How do you grip a surface that is both greasy and charged? That was the problem posed by this site on very short patch repair endonuclease from Alphaproteobacteria. Methionines and aromatic rings lay among arginines, lysines and open loops, so a binder had to cover nonpolar surface while offering partners to polar groups that would otherwise face water.

Here was the target: MTDIVDKQTRSRMMAGIKGKDTKPELVLRRALHARGFRYRLHSKNVPGRPDLVFPKHHAIVFVHGCFWHRHEGCRYTTTPSTRSEFWQAKFDANVIRDAAIRDQLIETGWRVATVWECSLRKTDQLAATVEVLAAWLLSDSRQLEIGEKDIKHSE

And here was the starting design, a helical minibinder of 67 residues: QEELDEKGFSPRTLENIKLVEEMLEDVEHMPEKTFRHGVEDRFSPRERKHFMEIFREEKERRLKEAQ

The two are predicted to dock like this:
């Protein structure tokens, strides 16, 4: 008989954690800031606490991890092989919540972009993603979705 | 301003820890690649390396105890 996550293991996990900002989100927002875009982080006054809010462009950007937010057709969206009902329930809840939040934001007039982290893993991917997102911010398009298969990068 | 719990972690960080714990509850049957993709979503490269070490140790321990 064993505990899966005992107190000692939890303590070790916590000791290695630095904070809430992920490296992909940080690199993305730094690149946008360098181009003159100004944003607010994690606004509590906006549904879903989006990663980035650009008030000047009336735009919201979510940076979604492919595994937990279930990026369709993505090689990083793997599924645990056991306890399938448990995992499917968790994934479905995330997908449903993401869709509801996006629909609510759009209905209230926001422009919404979803950037999948698979588009941010390599330097040339990041650069291409920043180009697409910057162009979208300056456009009047209401929605954008960027994954690795949506961008060009040097070959 | 980010609100922090008694241990200094934000609510989002605590949620991420809970998700990793839930994956570790299934460690005996969790493929390493699947766990890696889960932690890659939520954590920095250094944090990911840390969690992969924990995963491997816990998986070895649980499989050994199951024998």
């Amino acid at each position: 008989m064993t505990d899966i996550v005992d107190k000692q293991t939890r303590s070790r996990m916590m000791a290695g954690i630095k904070g809430k900002d992920t490296k992909p989100e940080l690199v993305l927002r730094r690149a946008l800031h360098a181009r003159g875009f100004r944003y607010r982080l994690h606004s509590k006054n906006v549904p879903g606490r989006p990663d980035l809010v650009f008030p000047k462009h009336h735009a919201i950007v979510f940076v979604h991890g492919c595994f937990w937010h279930r990026h369709e057709g993505c090689r990083y969206t793997t599924t645990p092989s056991t306890r399938s009902e448990f995992w499917q329930a968790k994934f479905d809840a995330n997908v449903i919540r993401d869709a509801a939040i996006r629909d609510q934001l759009i209905e209230t007039g926001w422009r919404v972009a979803t950037v999948w982290e698979c588009s941010l893993r390599k330097t040339d991917q990041l650069a291409a993603t920043v180009e697409v997102l910057a162009a979208w911010l300056l456009s009047d398009s209401r929605q954008l979705e960027i994954g690795e298969k949506d961008i060009k990068h040097s070959e | 301003q980010e609100e922090l719990d008694e241990k200094g972690f934000s609510p989002r960080t605590l949620e991420n820890i809970k998700l990793v714990e839930e994956m570790l509850e299934d460690v005996e049957h969790m493929p390493e690649k699947t766990f890696r993709h889960g932690v890659e979503d939520r954590f920095s490269p250094r944090e990911r390396k840390h969690f992969m070490e924990i995963f491997r140790e816990e998986k070895e321990r649980r499989l050994k105890e199951a024998q």

All the structures were generated by a model, and the effects on binding were predicted from them, not measured. Each mutant was built on the best design so far and compared with it.

The first mutant carried F9Y, in the loop before the binder's first helix, and computed binding went up. The phenylalanine had rested against target M14 and I17. Tyrosine kept that packing and added a hydrogen bond to the backbone of target M14. A ring with a polar tip plausibly suited this spot, although contacts shifted elsewhere too. Y9 was carried forward.

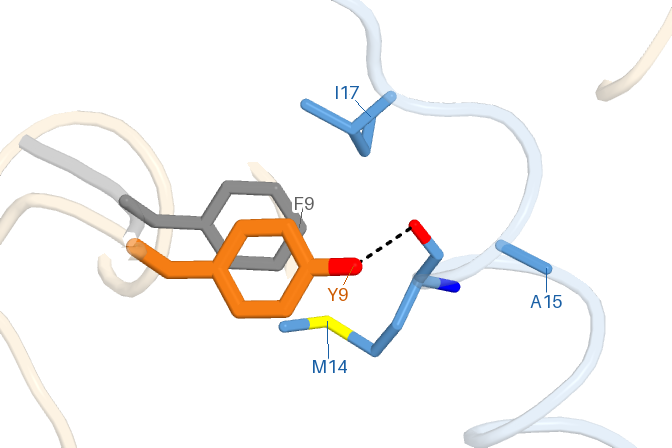
F9Y beside target M14, A15 and I17, with the old side chain gray, the new one orange and target residues blue. Dashes in these pictures mark polar contacts in a single prediction; the description keeps to bonds found in a majority of the models.

Next came E22R in the first helix and D41A in the second, a pair predicted to diminish binding. Binder E22 had formed a salt bridge with target R83, while binder D41 had hydrogen-bonded to the backbone of target C66, F67 and W68. The mutant could not be placed reliably on the target. Either the charge reversal or the missing carboxylate at position 41 could have been responsible.

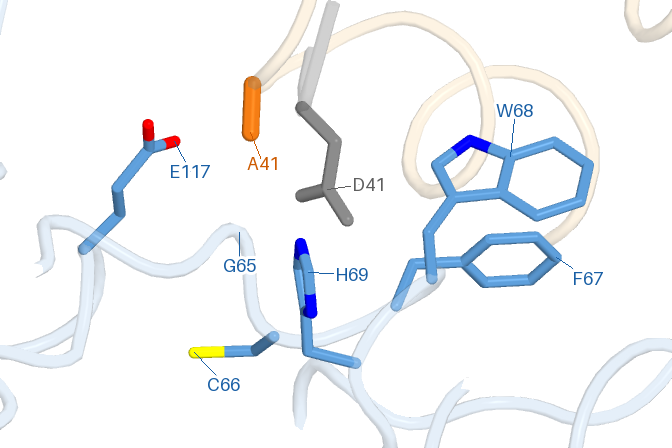
D41A laid onto the earlier design's pose, near target C66, F67, W68 and E117.

With E25D and E57D, computed binding stayed about level. Both acids became shorter, yet binder D25 still paired with target R83, and binder D57, in the third helix, with target R12. Those flexible arginines apparently accommodated either length. Neither substitution was kept.

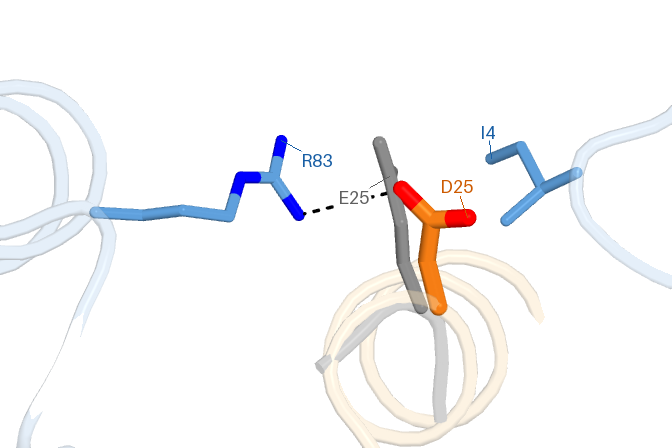
E25D with target I4 and R83.

K7D, near the binder's amino terminus, was expected to reduce affinity. Neither lysine nor aspartate made a lasting contact with the target. Some salt bridges rearranged elsewhere, but the contacts offered no clear explanation, and K7 stayed.

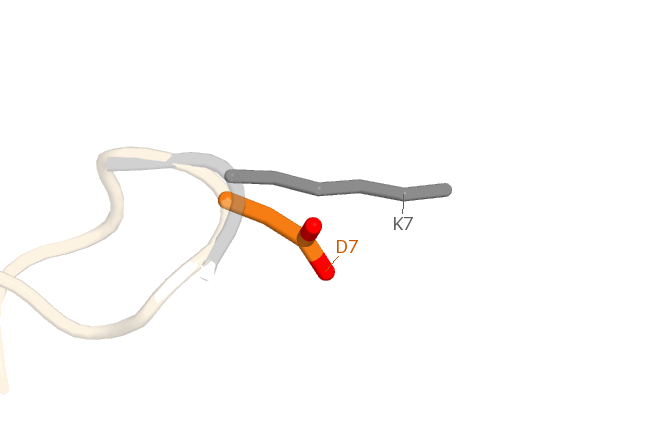
K7D with the old binder laid onto the new pose and no target residue close enough to draw.

Combining M23L with E40A left predicted affinity essentially unchanged. In the first helix, leucine sat against target F67, W68 and W87, as methionine had. In the second, alanine gave up the salt bridge to target R121. The aromatic cluster seemed to accept either hydrophobic side chain, and the bridge looked dispensable, though opposing effects could have cancelled. The pair was left behind.

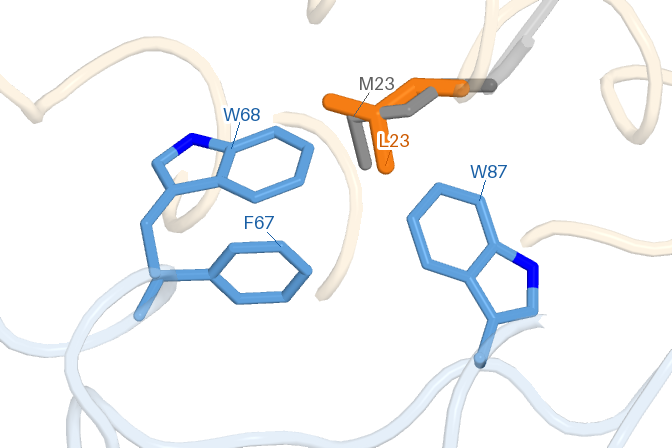
M23L among target F67, W68 and W87.

The following mutant joined E25F, H29V and H37V, and computed binding went down. Binder position 25 lost its salt bridge to target R83, position 29 its backbone hydrogen bond to target S81, and position 37 its hydrogen bonds to target Y76 and T78. All three still touched the target, suggesting that nonpolar contact was a poor replacement for polar pairing here, though no single substitution could be blamed.

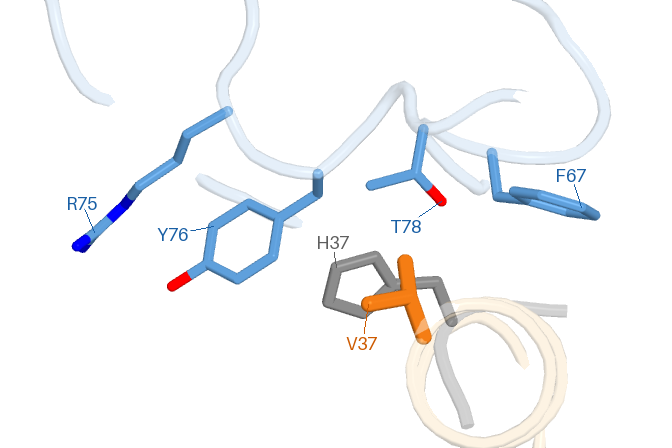
H37V beside target F67, R75, Y76 and T78.

What about T13Q, early in the first helix? It made little difference to computed binding. Glutamine leaned on target I17 just as threonine had, and its longer polar side chain found no new partner. T13 remained.

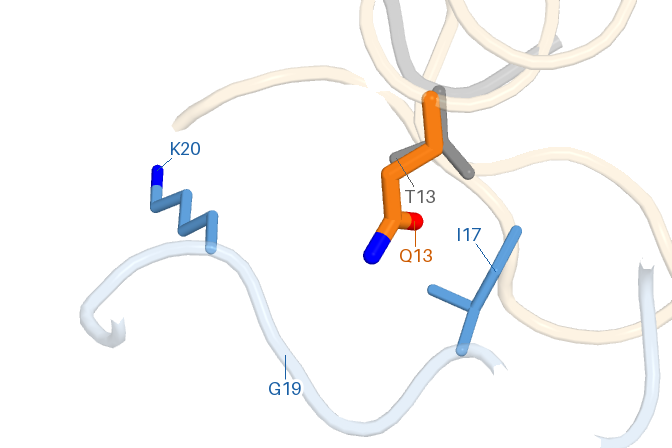
T13Q near target I17, G19 and K20.

One helical turn along, the binder substitution I17V was expected to leave affinity much the same. Isoleucine had reached target M13, M14 and I17, whereas valine, one carbon smaller, reached only M14. That extra reach apparently mattered little, and the mutant was not adopted.

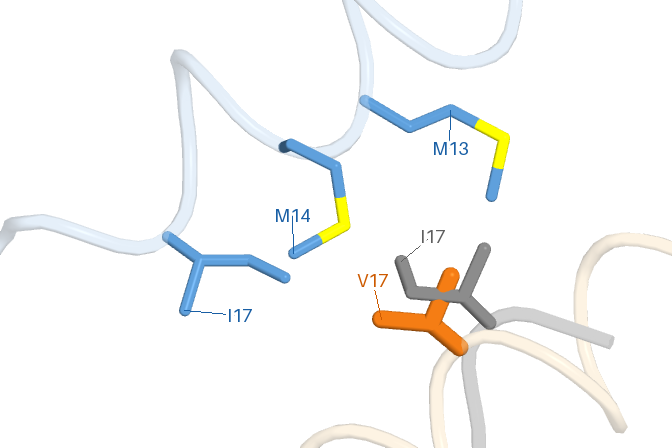
Binder I17V with target M13, M14 and I17.

Y9L, M23E and E47P together were predicted to diminish binding severely. No dependable bound arrangement emerged, so the old contacts were the only guide. Leucine could not supply the tyrosine's hydrogen bond. Glutamate put a charge where methionine had met the target's aromatic cluster. Proline replaced a residue bonded to the backbone of target K18, and might also have disturbed the third helix. Any of these could have contributed.

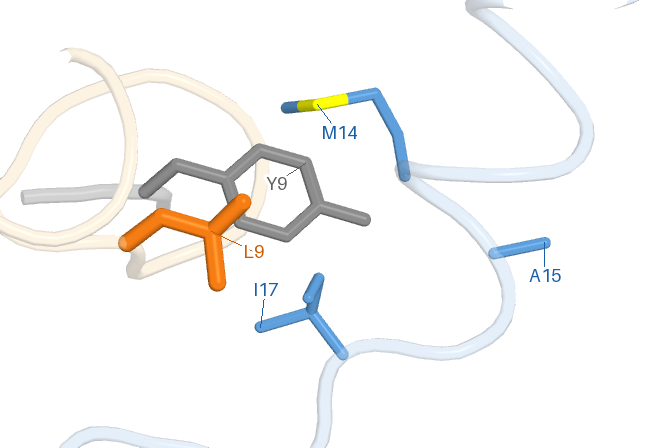
Y9L laid onto the earlier design's pose, beside target M14, A15 and I17.

For M30L, in the loop between the binder's first two helices, computed binding went down. Both side chains lay against target P80, so that contact did not explain the result. Perhaps the flexible, unbranched methionine fitted more comfortably. It was retained.

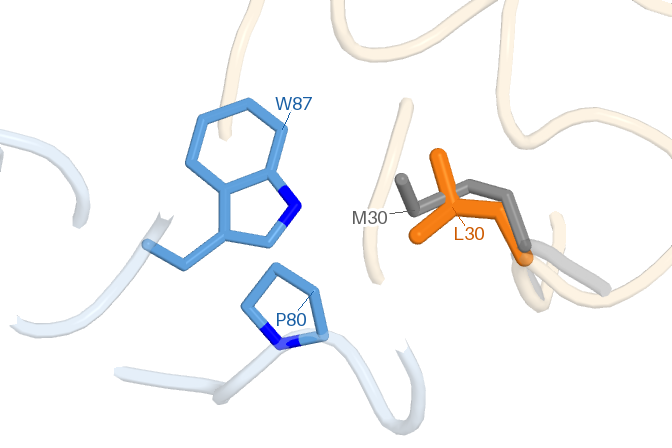
M30L next to target P80 and W87.

Then came L14M, T34M and P45Y, one in each helix, a combination expected to reduce affinity. The binder's new M14 settled against the target's M14. However, position 34 lost touch with target T78, and tyrosine at 45 did not keep the proline's contact with target K23. Those losses may have outweighed the gain, but their effects could not be separated.

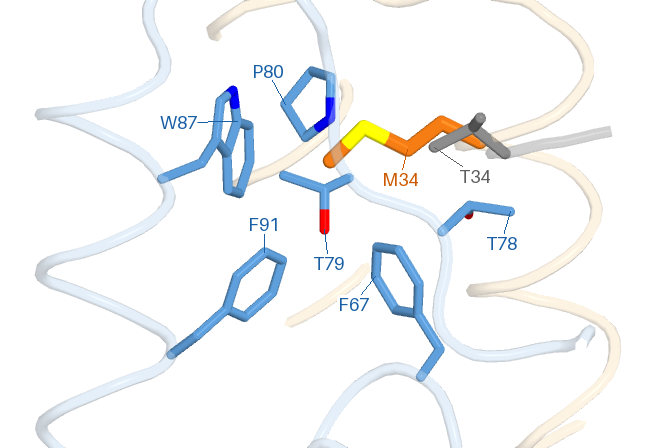
T34M with target F67, T78, P80 and W87.

K33R and H37N, both in the second helix, were predicted to boost binding. Lysine had only grazed target T78, whereas arginine hydrogen-bonded to the backbone of target R75. Asparagine preserved the histidine's hydrogen bonds to the target's Y76 backbone and T78, and nearby binder T34 gained its own bond to T78. The richer polar network was a likely reason, and both substitutions entered the best design so far.

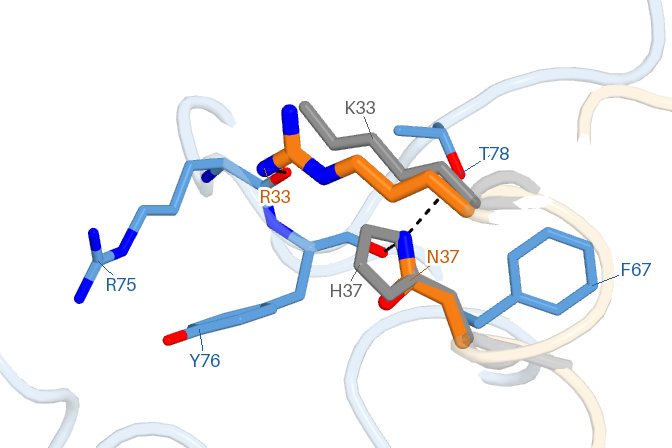
H37N and K33R alongside target F67, R75, Y76 and T78.

Back in the binder's connecting loop, H29T with M30A sent computed binding sharply down. Histidine had made a backbone hydrogen bond to target S81 and rested on T82, but threonine scarcely reached either. Alanine lost the methionine's hold on target P80. Shrinking both neighbours seemed to loosen this edge of the interface, and the mutant was dropped.

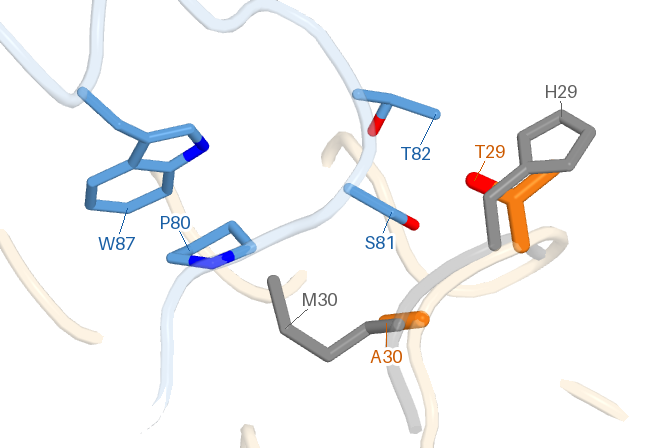
H29T and M30A near target P80, S81, T82 and W87.

Another mutant brought together I17V, L19D and E47Q, and was expected to enhance affinity. In the first helix, leucine 19 had lain against target W68 and K90; aspartate still touched the tryptophan and now formed a salt bridge with the lysine. Glutamine 47 hydrogen-bonded to the backbone of target I17 in place of K18 and G19. Since I17V alone had changed little, the other two were the likelier contributors. All three were carried forward.

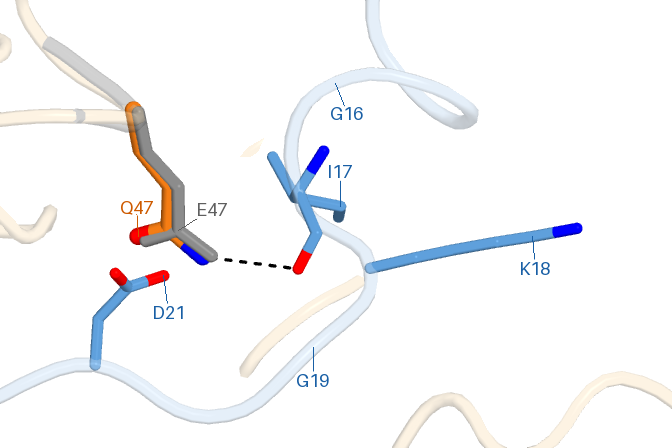
E47Q beside target I17, K18, G19 and D21.

With Y9V and N37W, computed binding went down. Valine still met target M14 and I17 but lacked the tyrosine's hydrogen bond. Tryptophan covered target F67, Y76 and T78 without the asparagine's hydrogen bonds, and binder R33 lost its bond to target R75 as well. Once again, packing alone appeared insufficient, although the two substitutions were not tested apart.

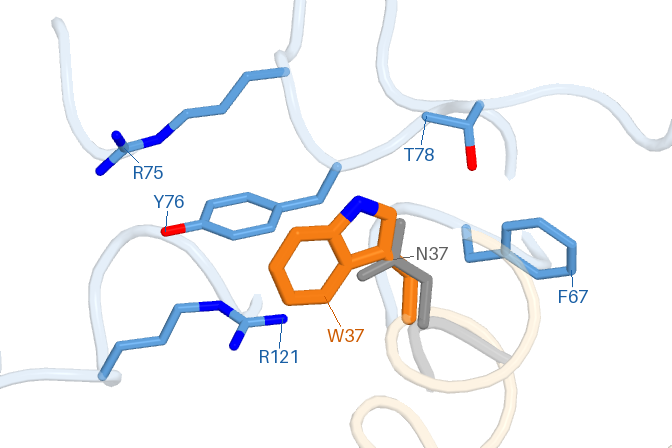
N37W with target F67, R75, Y76, T78 and R121.

D19L paired with E40A was predicted to diminish binding. The restored leucine touched target W68 and K90 but could not form a salt bridge, and alanine again gave up the bridge to target R121. Because E40A had been tolerated alongside M23L, the loss of binder D19 was the stronger suspect, though this did not prove it.

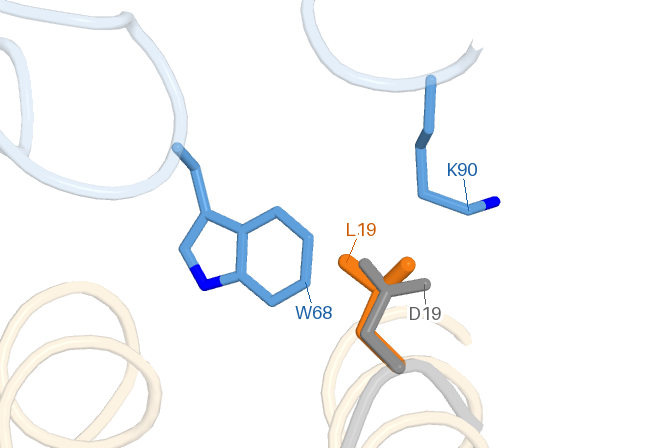
D19L against target W68 and K90.

The best design overall therefore carried F9Y, I17V, L19D, K33R, H37N and E47Q, and its computed binding was far better than that of the starting design.

Its sequence was: QEELDEKGYSPRTLENVKDVEEMLEDVEHMPERTFRNGVEDRFSPRQRKHFMEIFREEKERRLKEAQ

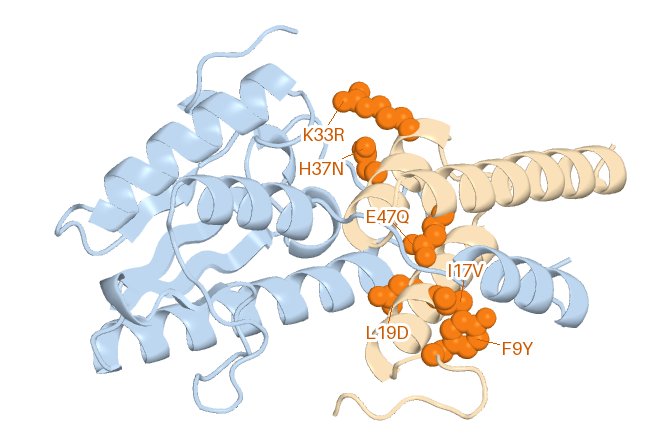
The whole final complex, with the target pale blue, the binder pale orange and side chains that differ from the start as orange spheres.

So what did this target want from a binder? The modelled interface rested on two hydrophobic patches. Binder V20, L24, F51 and I54 gathered around target M13, while binder M23 met target F67, W68 and W87. Around these, the predictions favored side chains able to hydrogen-bond to the target's backbone: tyrosine at binder position 9, arginine at 33 together with asparagine at 37, and aspartate at 41. They also favored acids at binder positions 19, 22 and 25, facing target K90 and R83, and an intact H29 and M30 in the binder's connecting loop.

The things to avoid, by these predictions, were trading hydrogen bonds for nonpolar bulk, trimming the side chains of that loop, putting charge into the aromatic cluster, and reversing the charge at binder position 7 or 22. Much of that advice came from combined substitutions, so the clearest single-position preferences were for tyrosine over phenylalanine at 9, methionine over leucine at 30, and lysine over aspartate at 7.